Side-chain changes in an antibody Fv designed against a gamma-butyrobetaine hydroxylase-like domain

The starting design is an antibody Fv that sits across a surface of loops and helical segments on its target, a gamma-butyrobetaine hydroxylase-like N-terminal domain-containing protein from unclassified Chloroflexota. All structures and effects on binding described here are computed estimates, presumably reasonable but never measured.

Target sequence: MEPEEIEVDRPKAEIRIKWNDGHAGYTELSTLRWNCPCAACKGEMGQPGRLAFINRLNPEETRLSRLEAVGLYALKPVWEDGHETGLYTYEHLRDLCQCEECMAAKPGKFKNRRLVG

Starting design: VH: DVQLQESGPSLVKPSQTLSLTCSVTGDSISSDVWSWIRKFPGNRLEYMGYVNNEGKTSYNPSLKSRISITRDTSKNQYYLDLNSVTTEDTATYYCANQYFDYWGQGTLVTVSA VL: DIVLTQSPATLSVTPGNSVSLSCRASQSIERQLHWYQQKSHESPRLLIKYANKRESGIPSRFRGRGRGTRFRLSINSVETEDFGMYFCQQLYGVNRTFGGGTKLEIK

In silico complex, binder last:
């Protein structure tokens, strides 16, 4: 499954995606950053990354400078704090959808949201 | 406004445990990650470690065997214990939040016989 | 551990002149570098976040730049209240290390 339309909604701080299966959803930019898959953020080889040890992000860490497509399979956010090493596959992005239907299908996935501020 | 204040003894004998308290006002300590930093007489800063809202800690490897950072959310305080101190642990000790935009005023601790 | 090397150790300057302070990281830290000022008998004061973002209330004569392993803090037209210690700190790693500092003093 692939995105047909991708919009960065800066006033709402979301990315909004219309998928080729007809689904239309969104992910908050803070959720996107908290789920950054890069080694520094998520960790690797049994070692936790930096996100395991913090409970708050600064505003600069959740604002996009730009959003780049990578091949036909992923997006790369470029954040205002200079971070750009997170590569989000379309499968990963679909899993991060926060619309009511997707949240109902994955109860508890987004509860106790970690802070921005 | 968030304010942090260190408290504890100003003099500790070698081999004892240095124990400090950071009192936080203006915010709940469960909403941030809280750090200890120290400044040696030669103006060198050393990051010591932190405790997060889940009680998880991360310590400077140079202190790993001697340091403990804990918290008490009911008192809105977090604590530093540094075991087996020597004169090389003489420093001004600071508490600070996760991104170091709020610092305490610092407390000088002298380790001397 | 990520080592930050600040140079020079001491800068002597006449007020009104400009200076540039260096911070070098032992590995890429992207722009995850903050700058602090510490005057005698005071707590450190955050000046610059993420290499080039001035903290609210910091005068525009303070400018940060760099990414990766090389960073600079510039102070244009140094004022008498600017003298003191300047530290860089990285927040890329879990162990959030500081540089050794640069003392800015009156010439």

Residues are numbered sequentially along each chain, not by an antibody numbering scheme. The heavy chain mainly covers the target stretch from F53 to N58. Heavy-chain Y50 and S58 rest against target F53, heavy-chain V33 and Q98 meet target I54, and heavy-chain D32 and Y99 engage target R56. The light chain faces a more acidic region, around target E60 and from target E80 to E84. Its framework contributes salt bridges, from light-chain K49 to target E60 and from light-chain R67 to target E84. Each step modifies the incumbent, the best design so far, and is compared with it.

Step 1 makes heavy-chain S58→E in CDR-H2, and the variant loses to the incumbent on predicted affinity. The serine lies against target F53, whereas the glutamate variant cannot be placed reliably. A carboxylate may be a poor neighbor for that aromatic ring in this background, although no modelled contact shows it. The change is dropped.

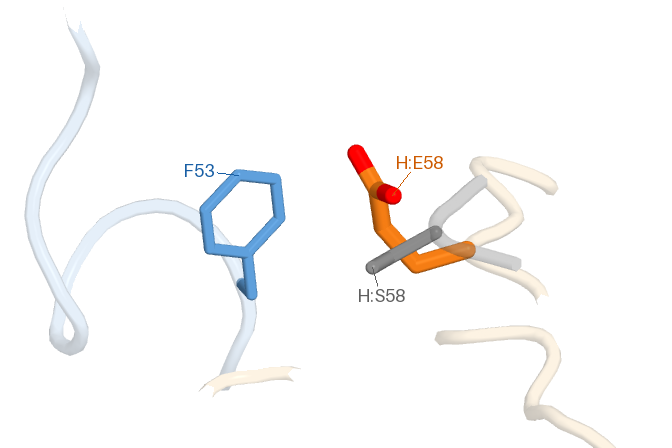
Heavy-chain S58→E beside target F53, with the old side chain in gray, the new one in orange and the target in blue. Only one of the repeated predictions is pictured each time, with dashes for its possible hydrogen bonds; some don't hold up in repeat predictions, and the text doesn't count them.

Step 2 makes heavy-chain Y99→E in CDR-H3, and as a result much predicted affinity is lost. The tyrosine hydrogen-bonds to target E61 and the backbone of target R56, and leans on target N58. The variant has no dependable binding geometry. Loss of the ring is a likely cause, perhaps compounded by a negative charge near target E61. The tyrosine stays.

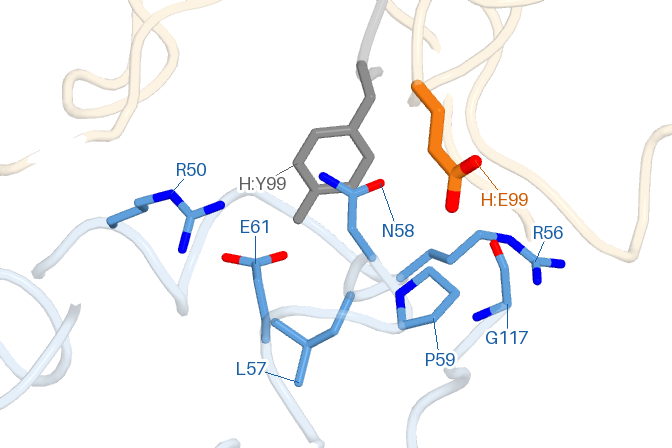
Heavy-chain Y99→E among target R50, R56, N58 and E61.

In step 3, heavy-chain N53→Q in CDR-H2 is flagged as a predicted affinity loss. The asparagine sits against target N55, and the placement of the glutamine variant is uncertain. Because the amide is retained and only a methylene is added, the extra length may be what the site disfavors. The incumbent stands.

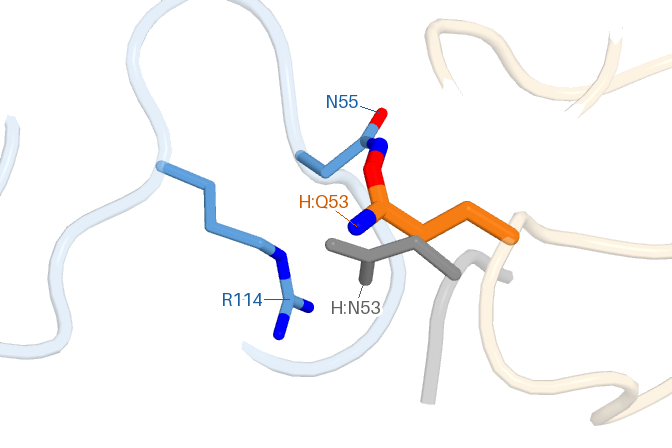
Heavy-chain N53→Q with target N55 and R114.

Step 4 introduces light-chain Q32→H in CDR-L1; predicted affinity decreases sharply relative to the incumbent. The glutamine hydrogen-bonds to both the backbone and the side chain of target D81. No trustworthy pose emerges with histidine, whose rigid ring probably cannot reproduce the reach and geometry of the flexible amide side chain. The glutamine is retained.

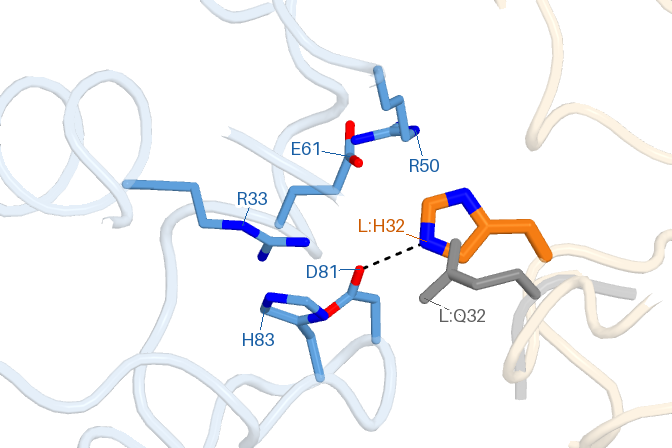
Light-chain Q32→H among target R50, E61, D81 and H83.

The step 5 variant, heavy-chain D101→K in CDR-H3, is expected to bind far less strongly. The aspartate only grazes target R56, and the lysine variant cannot be positioned with confidence, so direct contacts explain little. Reversing the charge near an arginine could cause repulsion, or it could disturb the conformation of CDR-H3. The change is discarded.

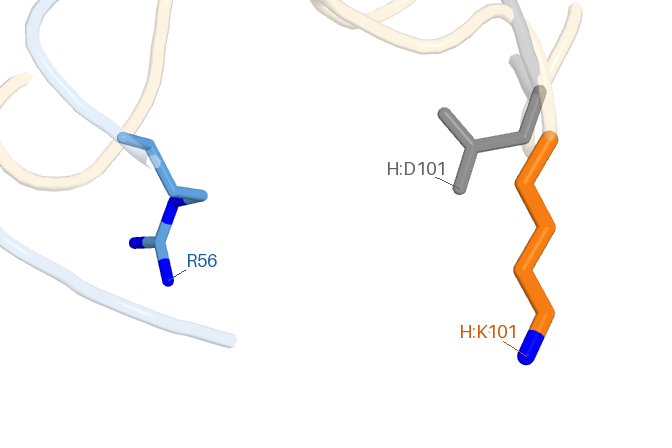
Heavy-chain D101→K near target R56.

Step 6 combines heavy-chain N52→L with light-chain R31→K, Q32→W and L91→V. Once these are in place, the Fv is predicted to bind much more loosely. In the incumbent, light-chain R31 hydrogen-bonds to the backbone of target E80, next to the bonds between light-chain Q32 and target D81. Heavy-chain N52 only brushes target A52 and F53, as light-chain L91 does target R50. The variant's pose is unresolved. A bulky tryptophan could disrupt the bonds to target D81, but no single change can be blamed, and none is kept.

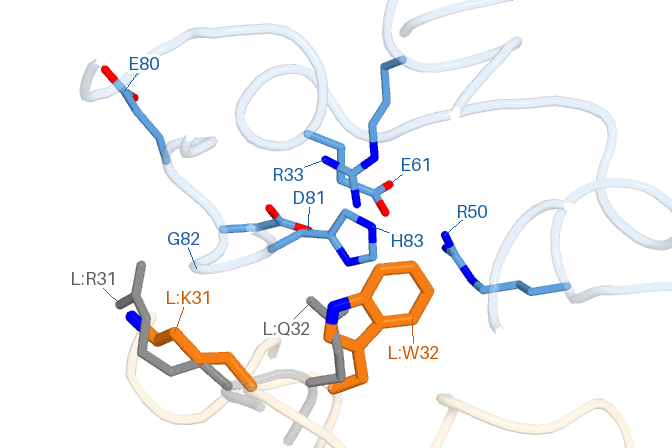
Light-chain Q32→W and R31→K with target E80, D81, G82 and H83.

Step 7 combines heavy-chain S31→R and D32→E with light-chain Q32→I and V94→T. Against the incumbent, this variant loses heavily on predicted affinity. Beforehand, heavy-chain S31 lies at the fringe of target N55, R56 and L115, heavy-chain D32 forms a salt bridge with target R56, and light-chain V94 rests on target F53. No reliable pose results. An isoleucine side chain cannot hydrogen-bond to target D81, and the new arginine may repel target R56, but these effects cannot be separated. The starting design remains the incumbent.

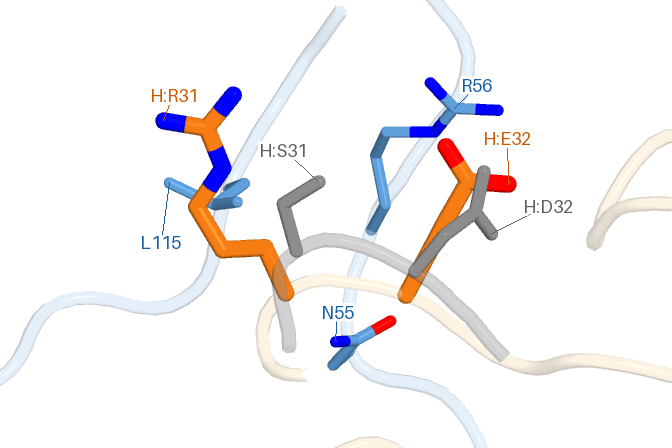
Heavy-chain S31→R and D32→E, laid onto the earlier design's pose, with target N55, R56 and L115.

Step 8 makes heavy-chain N53→D, and as a result predicted affinity is gained. The aspartate sits against target N55 just as the asparagine does, so the contacts do not account for the gain. Unlike the glutamine of step 3, it preserves the original length, and its charge may suit a neighborhood that includes target R114. This variant becomes the incumbent.

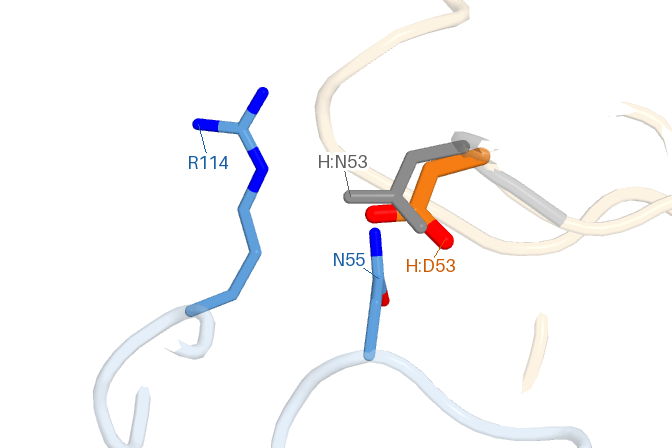
Heavy-chain N53→D with target N55 and R114.

In step 9, heavy-chain D32→N in CDR-H1 registers as a predicted affinity loss. The salt bridge to target R56 disappears, and the asparagine only skims target N55 and R56. Elsewhere, heavy-chain Q98 gains packing against target R56, while light-chain K53 loses its packing against target E60. Since the two side chains are nearly the same shape, the negative charge appears to be what matters. The change is not kept.

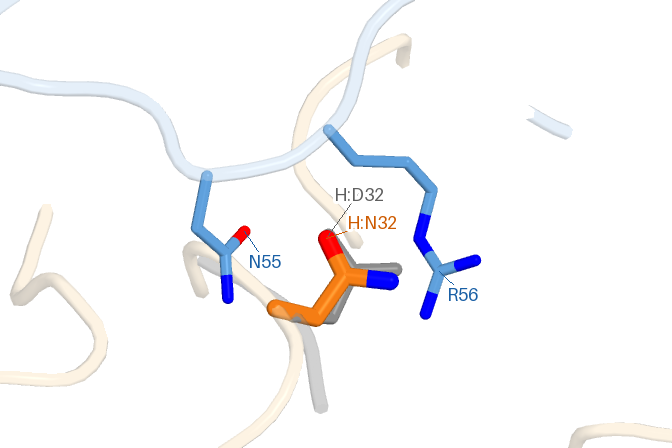
Heavy-chain D32→N with target N55 and R56.

Step 10 introduces heavy-chain Q98→E in CDR-H3; computed affinity falls far below that of the incumbent. The glutamine lies against target I54 and hydrogen-bonds to the backbone of target R56, while the variant has no well-defined placement. Glutamate has a similar shape, but its side chain cannot donate a hydrogen bond, and its charge is probably costly to bury beside an isoleucine. The glutamine stays.

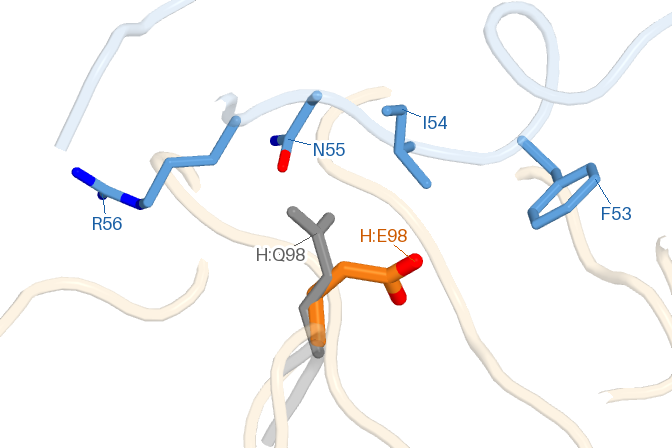
Heavy-chain Q98→E along target F53, I54, N55 and R56.

The step 11 variant, light-chain Y92→H in CDR-L3, is expected to bind more strongly. Histidine rests on target A40 as tyrosine does, and elsewhere heavy-chain Y99 ceases to pack against target E61. A smaller ring seems sufficient to cover the alanine, but these contacts do not explain the improvement. The change is carried forward alongside heavy-chain N53→D.

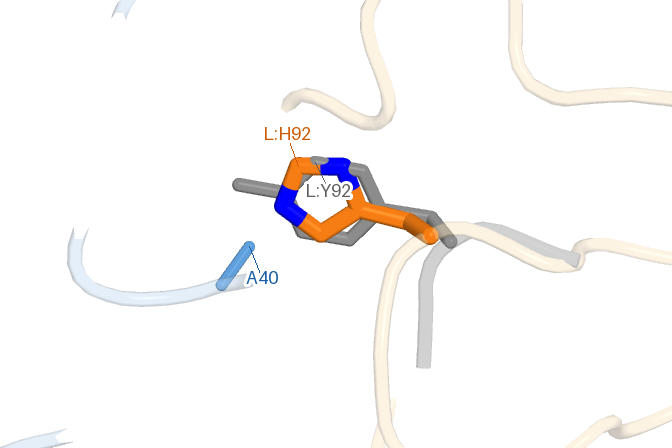
Light-chain Y92→H beside target A40.

Step 12 makes heavy-chain Y99→Q, and with it the Fv is predicted to bind much more loosely. In this incumbent the tyrosine hydrogen-bonds to target R50, E61 and the R56 backbone, and lies against target R56, L57 and N58. The variant cannot be placed dependably. Because glutamine is neutral, the loss in step 2 is unlikely to reflect charge alone, and the missing aromatic side chain is the common factor. The incumbent is unchanged.

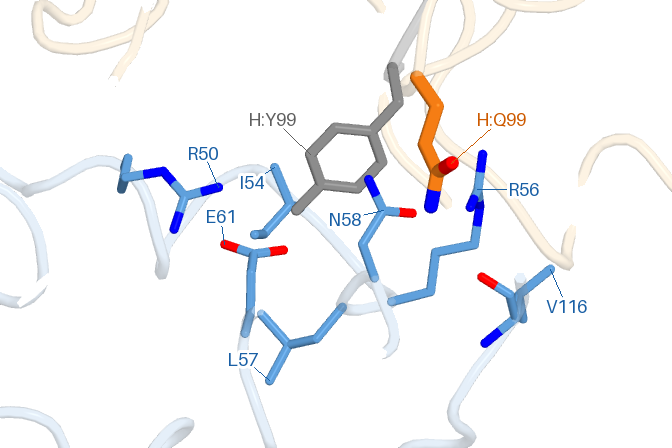
Heavy-chain Y99→Q, laid onto the earlier design's pose, with target R50, R56, L57, N58 and E61.

Step 13 makes heavy-chain V33→L in CDR-H1, and the variant trails the incumbent on predicted affinity. Leucine keeps the valine's contact with target I54 and also reaches target F53. The added hydrophobic contact does not explain a loss, though the larger side chain may fit awkwardly in these surroundings. The change is set aside.

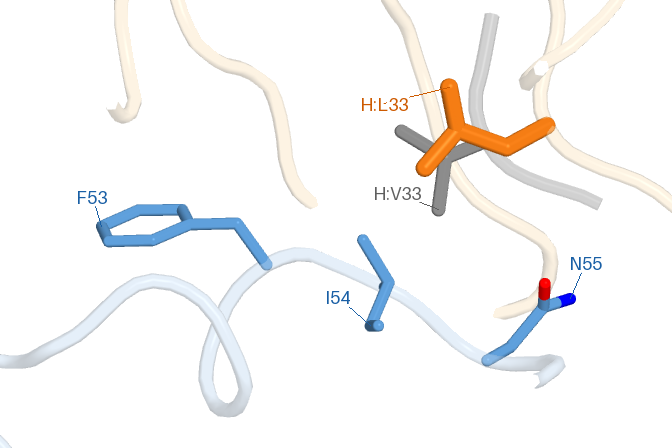
Heavy-chain V33→L with target F53, I54 and N55.

Step 14 combines heavy-chain D32→E, V33→L, T57→L and S58→E, and the result is a gain in predicted affinity. Heavy-chain E32 preserves the salt bridge to target R56, and heavy-chain L33 now lies against target I54 and N55. In CDR-H2, heavy-chain T57 gives up a marginal contact with target F53 and heavy-chain S58 a firmer one, and neither replacement touches the target consistently. Elsewhere, heavy-chain Y99 gains packing against target I54 and E61, the backbone of light-chain L91 gains a hydrogen bond to target R50, and light-chain Y50 loses its packing against target N58.

Heavy-chain V33→L and S58→E are each unfavorable when tried alone in earlier incumbents, so their effects appear to depend on context. The combination may let the target loop settle differently against the heavy chain, but no individual change can be credited. All four enter the incumbent.

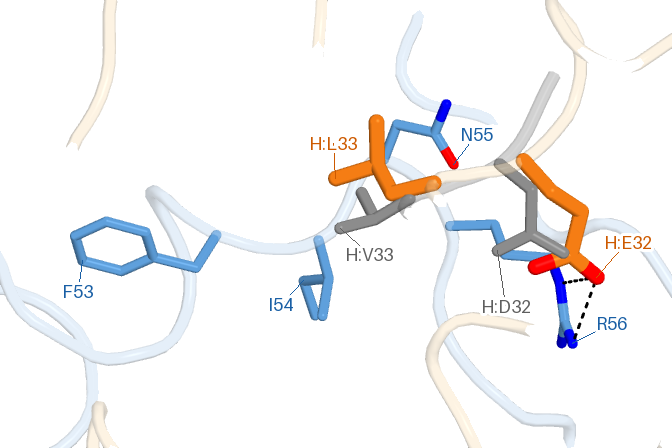
Heavy-chain V33→L and D32→E with target F53, I54, N55 and R56.

In step 15, heavy-chain Y99→T is flagged as a large predicted affinity loss. The tyrosine here contacts target I54, R56, N58 and E61 while keeping its hydrogen bonds to target R50, E61 and the R56 backbone. The variant yields no convincing pose. Threonine retains a hydroxyl but is probably too short to reach the same partners or fill the space left by the ring. The tyrosine is retained.

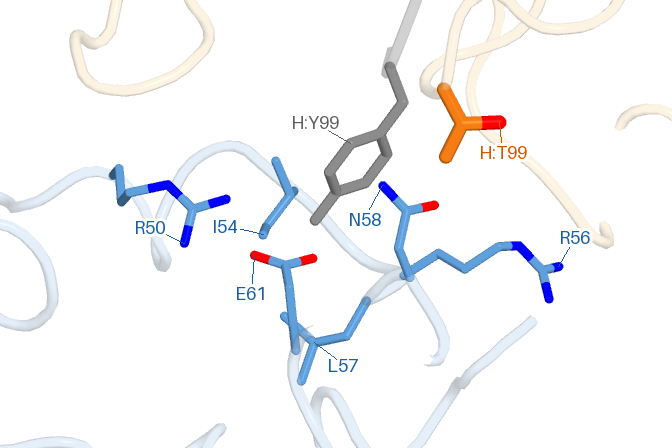
Heavy-chain Y99→T among target R50, I54, R56, N58 and E61.

Step 16 introduces heavy-chain Y50→L in CDR-H2; modelled affinity drops steeply relative to the incumbent. Leucine still touches target F53, but the pose shifts. Heavy-chain E32 gains a hydrogen bond to target N55, heavy-chain N52 bonds to the backbone of target A52, and heavy-chain L33 reaches target F53. Meanwhile, heavy-chain Q98 loses its bond to the backbone of target N55, and heavy-chain Y99 no longer packs against target I54 or N58. The aromatic ring of heavy-chain Y50 may therefore help hold the target loop in register with CDR-H3. The change is rejected.

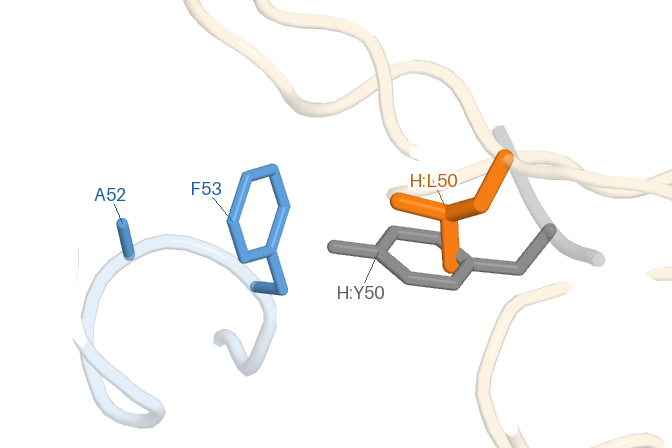
Heavy-chain Y50→L with target A52 and F53.

The best design overall is the one from step 14, which is predicted to bind far more strongly than the start. It carries heavy-chain D32→E, V33→L, N53→D, T57→L and S58→E, together with light-chain Y92→H.

Final design: VH: DVQLQESGPSLVKPSQTLSLTCSVTGDSISSELWSWIRKFPGNRLEYMGYVNDEGKLEYNPSLKSRISITRDTSKNQYYLDLNSVTTEDTATYYCANQYFDYWGQGTLVTVSA VL: DIVLTQSPATLSVTPGNSVSLSCRASQSIERQLHWYQQKSHESPRLLIKYANKRESGIPSRFRGRGRGTRFRLSINSVETEDFGMYFCQQLHGVNRTFGGGTKLEIK

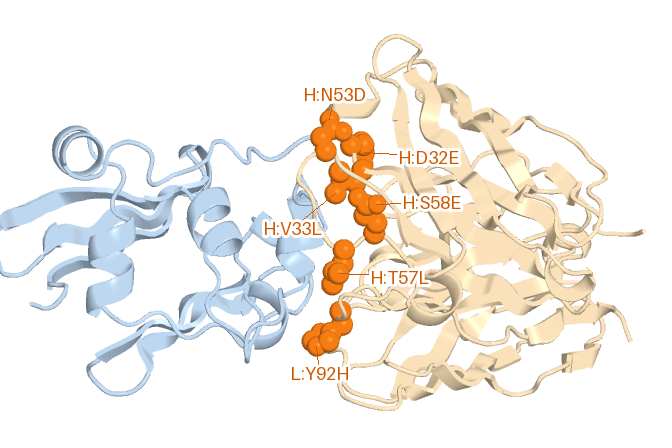
The whole final complex, with the target in pale blue, the Fv in pale orange and the side chains that differ from the start as orange spheres.

The predictions favor a binder that holds the target stretch from F53 to N58 with aromatic and hydrogen-bonding side chains. They call for tyrosine at heavy-chain 99, where a ring and a hydroxyl combine packing with polar contacts, and for tyrosine at heavy-chain 50 against target F53. They also prefer a neutral amide at heavy-chain 98 and an acidic residue at heavy-chain 32 to pair with target R56. On the acidic side of the site, glutamine is favored at light-chain 32 for its bonds to target D81. The salt bridges from light-chain K49 and R67 persist in the best design, although no step tests them.

Aspartate at heavy-chain 53 and histidine at light-chain 92 each improve predicted binding without a new contact. Leucine at heavy-chain 33 and glutamate at heavy-chain 58 are favored only within the set that includes heavy-chain E32 and L57. The predictions argue against removing the ring at heavy-chain 50 or 99, placing an acid at heavy-chain 98, neutralizing heavy-chain 32, lengthening heavy-chain 53, reversing the charge at heavy-chain 101, or replacing the amide at light-chain 32.